# Reading a minibinder interface on peptidyl-tRNA hydrolase

The target is an archaeal peptidyl-tRNA hydrolase, an enzyme that frees tRNA from unfinished peptides.

Target sequence: MNSADDEIKFVVVVRKDLGMGVGKIAGQVGHACSTVVWENPDRVANWFKYGNQKKAILKVQSESELIEIIKKAQAYGIITTIIRDAGKTQIEPNTMTCCGFGPDYSTKLDRLTGHLKLL

The binder is a 94-residue helical minibinder.

Starting sequence: QREISDLLLQLLDLILQLFFLFFLAAAGDRDKFFIYMWAFFFFLAELTGDPDADPPDDPASDEAYNEAKAIYAPYAERFEAIVRELAEVEREER

Predicted complex (target, then binder):
Amino acid sequence: MNSADDEIKFVVVVRKDLGMGVGKIAGQVGHACSTVVWENPDRVANWFKYGNQKKAILKVQSESELIEIIKKAQAYGIITTIIRDAGKTQIEPNTMTCCGFGPDYSTKLDRLTGHLKLL
Amino acid sequence: QREISDLLLQLLDLILQLFFLFFLAAAGDRDKFFIYMWAFFFFLAELTGDPDADPPDDPASDEAYNEAKAIYAPYAERFEAIVRELAEVEREER
Repeated sequence: MNSADDEIKFVVVVRKDLGMGVGKIAGQVGHACSTVVWENPDRVANWFKYGNQKKAILKVQSESELIEIIKKAQAYGIITTIIRDAGKTQIEPNTMTCCGFGPDYSTKLDRLTGHLKLL
Repeated sequence: QREISDLLLQLLDLILQLFFLFFLAAAGDRDKFFIYMWAFFFFLAELTGDPDADPPDDPASDEAYNEAKAIYAPYAERFEAIVRELAEVEREER
């Protein structure tokens, strides 16, 4: 960890290649939020209390691209919150739709996701 | 101004605030937190008309559902406005 003065942020990376409409994206992002709050309440509380609650929603164009980012995040000790669609029809279940990263230091997250475009 | 990412960020901000309030209200009760989450996704589905969302089958405990509703109520108008703007911006990009 390289900076104690660094801002804390939470980044969600969404698979644009799936063609989800904004309502579906909102739902998947909501699931990421519910999971990160429930599983990491002290980290989230600290982020609300001492951070500006900085956030970003970014995109990737494939599952393999997202998986590579997740692997790097885990190697860096960054919290990853992987969201999969349940699938209710002939569409393949457990499709990874997005992943939350953090909350964590912005400098650390930018090394991981700074090359990605805004959704 | 038409920026889907800005609207989604506003939505993310509201969702996180609301879910943290749900977490505090649940006070460690996992079943309550789960009911709050299902109630919220039902509210969101009503706003978006999303057929993929599952409403609660049986709100056997009206207490937890009514608690979620009360916590959500101050945010409801803000959620509705953002969702409407998202739908309008998405349509205009065509």

The site centres on a target helix running from about V22 to W38, where small residues such as A26, G30, C33 and S34 leave room for incoming side chains. Nearby lie the target's aromatic W47 and F48 and a strand carrying K55, A56 and I57. The binder meets this surface mainly with its first two helices.

Every structure and every change in binding described here comes from computation, and none has been measured. Each design makes one edit to the baseline, meaning the best design so far.

## 1. R30Y

Binder R30, on helix 2, rests against target W38. What would you expect from R30Y?

Expect weaker binding. The model finds no convincing placement for this variant, so its contacts cannot be read. Perhaps a rigid ring fits beside W38 less easily than a flexible arginine. R30 stays.

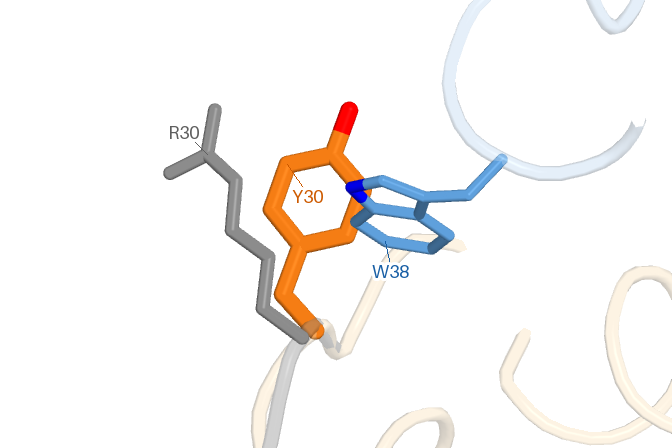
R30Y beside target W38, with the old side chain in gray, the new one in orange and the target in blue. In every panel, a dashed line is a polar contact in that particular model; the text counts only contacts that most of the models share.

## 2. L12K

Binder L12, on helix 1, nestles among target C33, K55 and I57. Is L12K a good or a bad idea for binding?

A bad one, by prediction: binding drops, and the binder can no longer be placed reliably. A likely reason is the cost of burying a positive charge against nonpolar surface and next to another lysine. The leucine is kept.

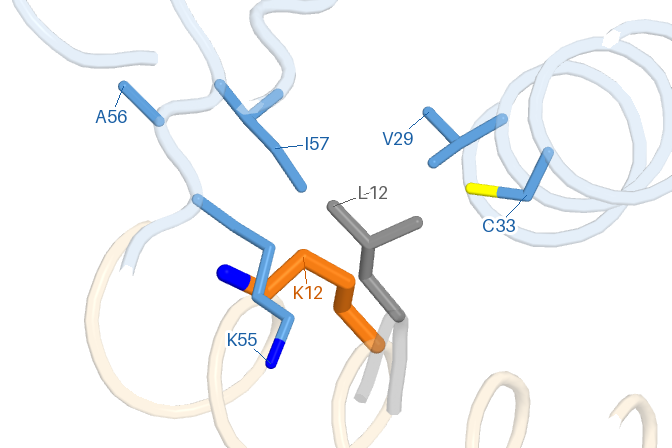
L12K with target V29, C33, K55, A56 and I57.

## 3. A53V

Binder A53 sits in a loop and makes no lasting contact with the target. Does A53V reduce affinity?

No, predicted affinity increases. The valine also stays clear of the target, while binder Q1 gains a hydrogen bond to the backbone of target L119. A branched side chain might restrict the loop helpfully, but the contacts offer no direct explanation. A53V joins the baseline.

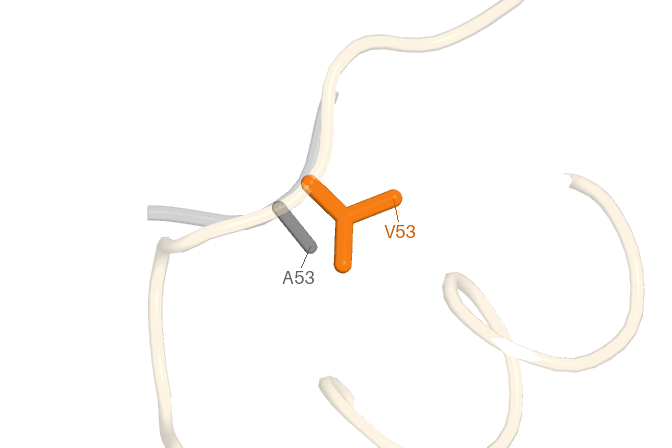
A53V, with no target residue close enough to draw.

## 4. F19Y

Binder F19, on helix 1, lies across target G30, C33 and S34. Does the F19Y variant lose or gain affinity?

It loses affinity in the model. Tyrosine keeps C33 and S34 but gives up G30. Binder F23 also parts from target W38, and the hydrogen bond from binder Q1 disappears. The added hydroxyl may be hard to accommodate where the ring lies so close to the target helix. F19 remains.

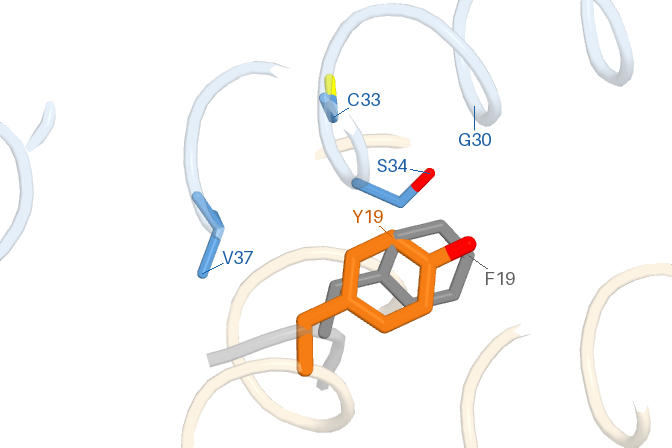
F19Y with target G30, C33, S34 and V37.

## 5. D13G

Binder D13, on helix 1, touches target K55 and forms a salt bridge with it. What should happen with D13G?

Expect much stronger binding. The salt bridge goes, and glycine only grazes target W47 and K55. Around it, binder L16 gains target V44, and binder Q17 settles against target W47 and F48. Binder L12 and L16 both leave K55, and L12 also leaves target I57.

Glycine usually costs a helix some stability, but here removing the side chain seems to let helix 1 sit better against the aromatic patch. A salt bridge can be worth less than the room it occupies. The baseline now carries A53V and D13G.

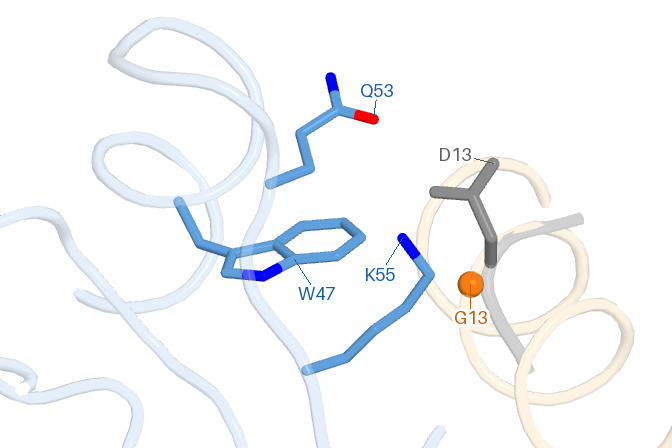
D13G with target W47, Q53 and K55.

## 6. P55E

Binder P55 is a loop residue with no persistent target partner. Would P55E help or hurt?

It hurts predicted binding. The glutamate finds no partner either. Target I57 trades binder L9 for L12, while binder F19 loses target V37 and binder L44 loses target A26. Proline may hold the loop in a shape that supports packing elsewhere, though the evidence is indirect. The edit is dropped.

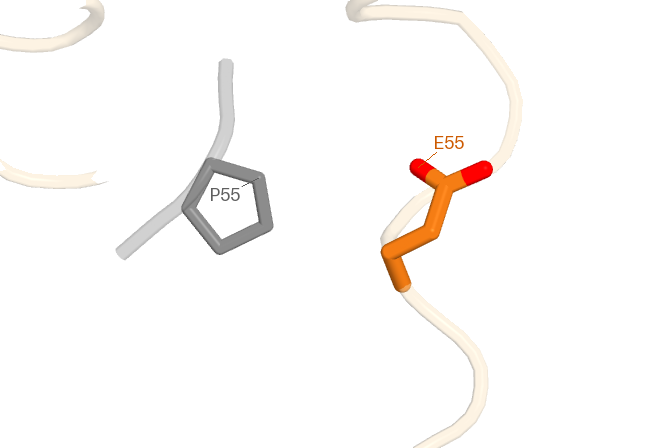
P55E, with no target residue near enough to show.

## 7. L11F

Binder L11, on helix 1, just brushes target A26. Does L11F lower affinity?

Yes, computed affinity falls sharply. The ring does make fuller contact with A26, and binder L12 and E90 pick up target K55 and G21, respectively. However, binder L16 loses target V44, and binder Q17 loses both target W47 and a hydrogen bond to target Q53. Extra bulk here plausibly levers the helix away from the aromatic patch. The baseline keeps L11.

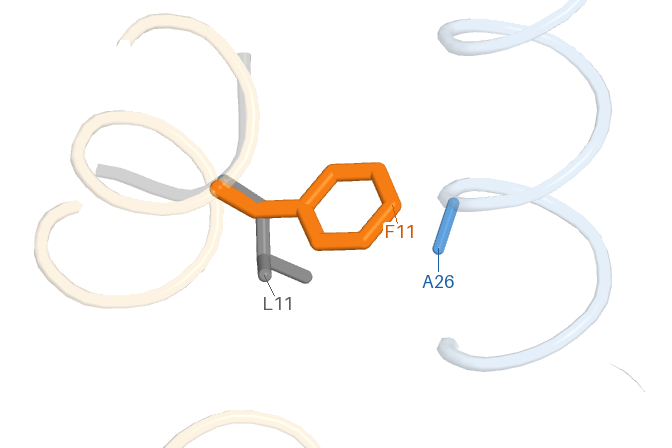
L11F beside target A26.

## 8. D52T

Binder loop residue D52 lies against target K24 in a salt bridge and hydrogen-bonds to target T89, although it is also near the like charge of target D85. Is affinity gained or lost with D52T?

A great deal is lost, the model predicts. Threonine makes no stable target contact, and the salt bridge from binder D54 to target K88 goes too. Binder Q17 also loses target W47 and its hydrogen bond to target Q53. The aspartate's attractions appear to outweigh any repulsion and to help anchor the loop, so D52 stays.

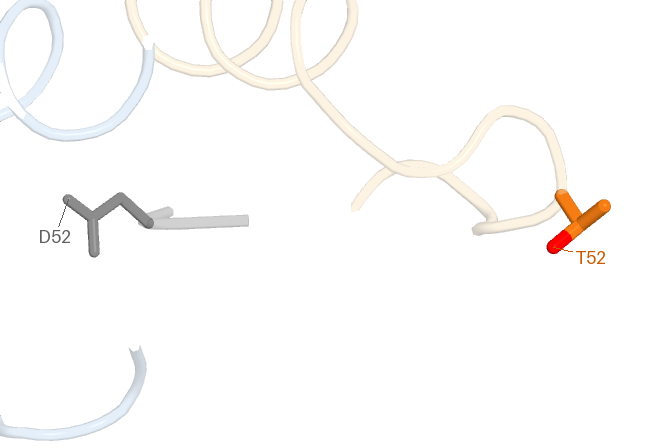
D52T, with no target residue within drawing distance.

## 9. G13W

Binder G13 makes only glancing contact with target W47 and K55. What would you expect if G13W were applied?

Expect far weaker binding, with no trustworthy arrangement of the complex. Both aspartate and tryptophan fare worse than glycine here, which suggests that this part of helix 1 needs space to approach the target. Glycine is retained.

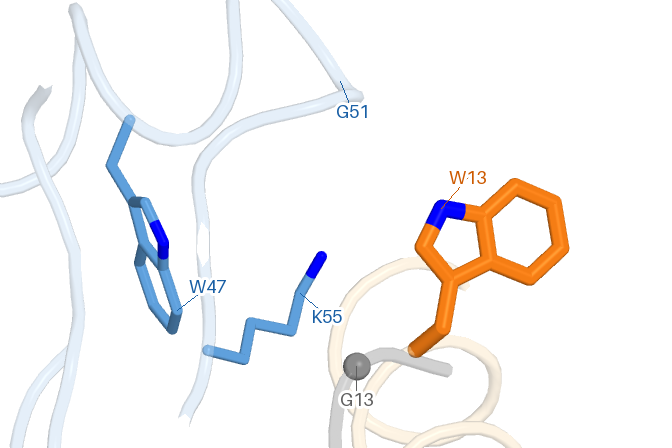
G13W with target W47, G51 and K55.

## 10. R30K

Binder R30 still leans on target W38. Is R30K, which keeps the positive charge, a good or a bad idea?

On this baseline it is a bad one, with a large drop in predicted binding. Lysine still touches W38, but contacts shift along helix 1. Binder L12 regains target K55 and I57, while binder L9, L16 and Q17 lose target I57, V44 and W47, respectively. This partly reverses the rearrangement seen with D13G, although the local contacts do not explain why. The baseline is unchanged.

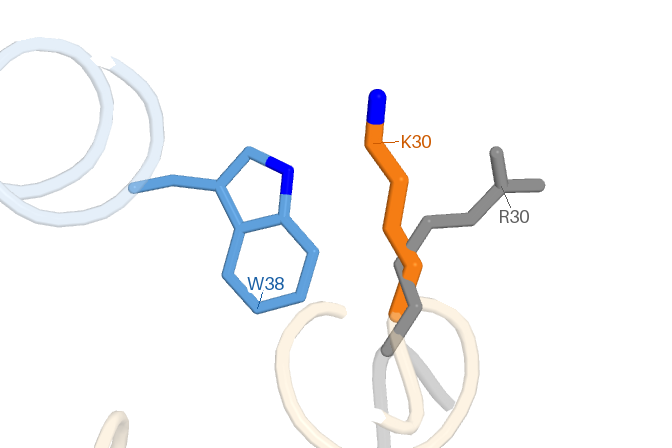
R30K beside target W38.

## 11. L9E

Binder L9, on helix 1, lies along the target strand at K55, A56 and I57. Does L9E reduce affinity?

No, predicted affinity holds about steady. Glutamate keeps A56 and I57, leaves K55 and hydrogen-bonds to the backbone of I57. Binder L12 picks up K55 and I57, but binder F19 loses target V37 and binder D54 loses its salt bridge to target K88. The gains and losses may simply cancel. The edit is not carried forward.

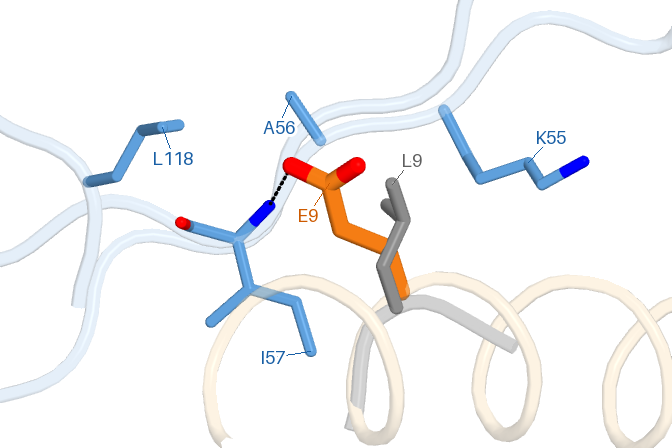
L9E with target K55, A56, I57 and L118.

## 12. M37V

Binder M37, on helix 2, touches target S34. Does the M37V variant lose or gain affinity against the baseline?

It gains, according to the model. Valine keeps the S34 contact, while binder F33 now reaches S34 too, binder F34 meets target W38, and binder L8 meets target A26. In exchange, binder F19, L44 and T48 lose target V37, A26 and G23, respectively. The shorter side chain probably lets its aromatic neighbours draw closer to the target. M37V joins A53V and D13G in the baseline.

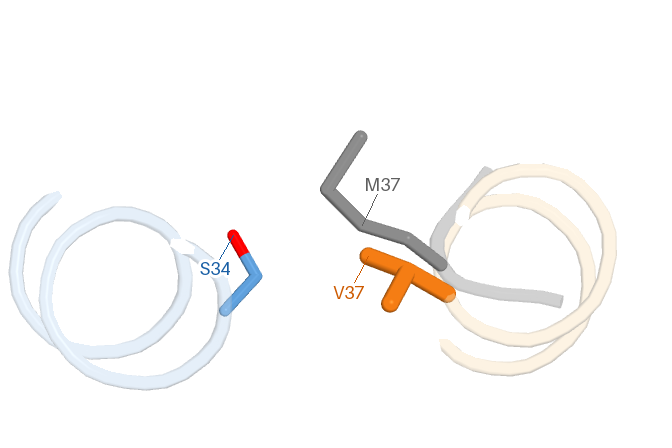
M37V beside target S34.

## 13. R30K

With valine now at binder position 37, binder R30 continues to rest on target W38. What would you expect from R30K in this setting?

Expect roughly unchanged binding. Lysine holds W38, and binder D52 gains contact with target K24. The same edit was very costly before M37V, so the extra packing around W38 may make the binder less dependent on arginine. An edit's effect can hinge on the rest of the sequence. With no gain, R30 stays.

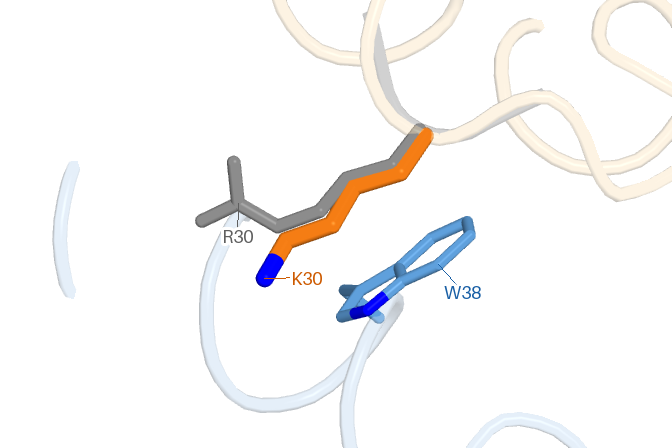
R30K with target W38.

## 14. S5A

Binder S5, early in helix 1, skims target I57, L118 and L119. Is S5A good or bad for binding?

Neither, really: modelled binding is about the same. Alanine sits against L119, and target I57 swaps binder L9 for L12. The serine hydroxyl seems to contribute little at this edge of the interface. The baseline keeps S5.

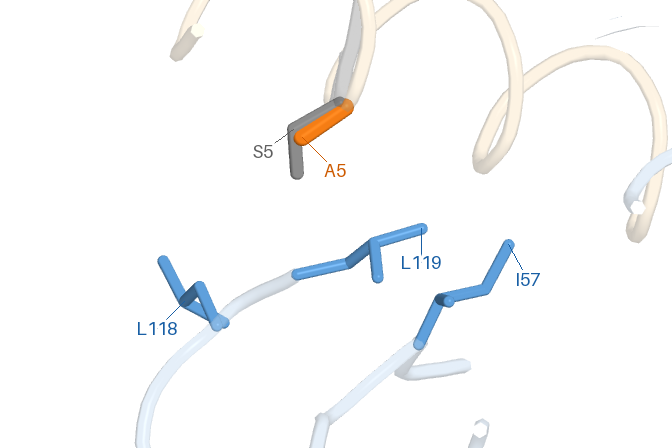
S5A with target I57, L118 and L119.

## 15. F33W

Binder F33, on helix 2, fits against target S34, V37 and W38. Does F33W weaken binding?

Yes, predicted binding is much weaker, and the model cannot settle on a bound position. The larger ring probably overfills a space that suits phenylalanine, though there are no reliable contacts to confirm this. F33 is kept.

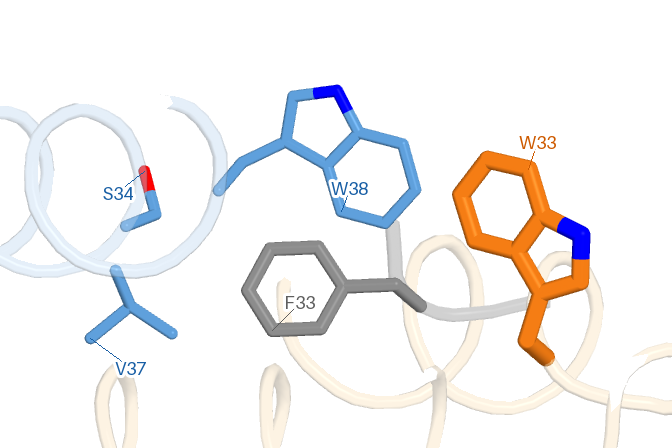
F33W with target S34, V37 and W38.

## 16. L9E

In the baseline containing M37V, binder L9 still covers target K55, A56 and I57. Does L9E gain or lose affinity here?

The prediction shows no clear move either way. Glutamate again touches A56 and I57 and hydrogen-bonds to the I57 backbone. Binder L12 gains target K55 and I57, and binder D52 gains target K24, while binder I4 and L8 lose target V22 and A26, respectively. On both baselines, a polar contact to the strand seems a fair trade for leucine's packing. L9 remains.

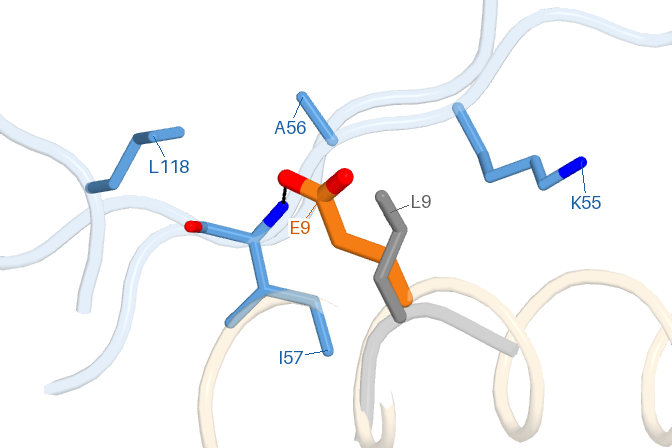
L9E beside target K55, A56, I57 and L118.

## What the target wants from a binder

The best design overall is design 12, which carries D13G, M37V and A53V and is predicted to bind far better than the start.

Final sequence: QREISDLLLQLLGLILQLFFLFFLAAAGDRDKFFIYVWAFFFFLAELTGDPDVDPPDDPASDEAYNEAKAIYAPYAERFEAIVRELAEVEREER

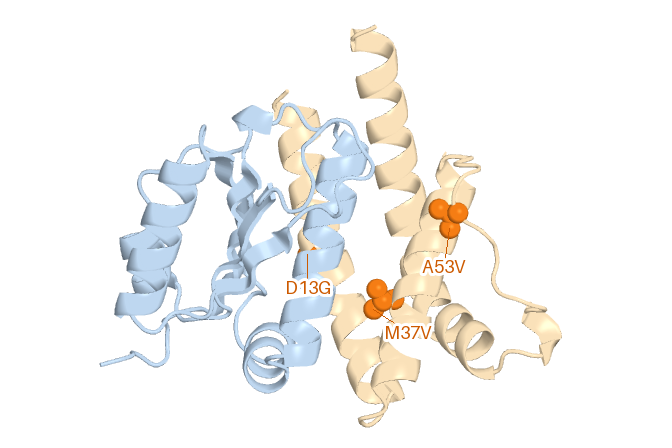
The whole final complex, with the target in pale blue, the binder in pale orange and the side chains that differ from the start as orange spheres.

The predictions favor a largely hydrophobic face on helix 1. In the confidently modelled final complex, binder L8 covers target V22, I25 and A26, and binder L12 reaches target F10, V12 and V29. Binder I15 and F19 lie over target G30 and C33. Binder L16, Q17, F20 and L21 gather around target V44, W47 and F48, with Q17 hydrogen-bonding to target Q53. Binder F23, together with R30, F33 and F34 from helix 2, surrounds target W38. Binder F41 meets target G30 and H31, and helix 3 adds L86 and E90 at target V22.

Among these large side chains, the predictions favor small ones in the binder where the helices seem to need room: glycine at 13 and valine at 37. In the binder's loop they favor aspartate at 52, valine at 53 and proline at 55, although the last two have no steady hold on the target. Binder position 5 accepts serine or alanine, and position 9 leucine or glutamate. Arginine is the safest choice at 30, where tyrosine does worse and lysine is tolerated only alongside M37V.

The changes to avoid, by these predictions, are a positive charge at binder position 12, an added hydroxyl at 19 and extra aromatic bulk at 11, 13 or 33.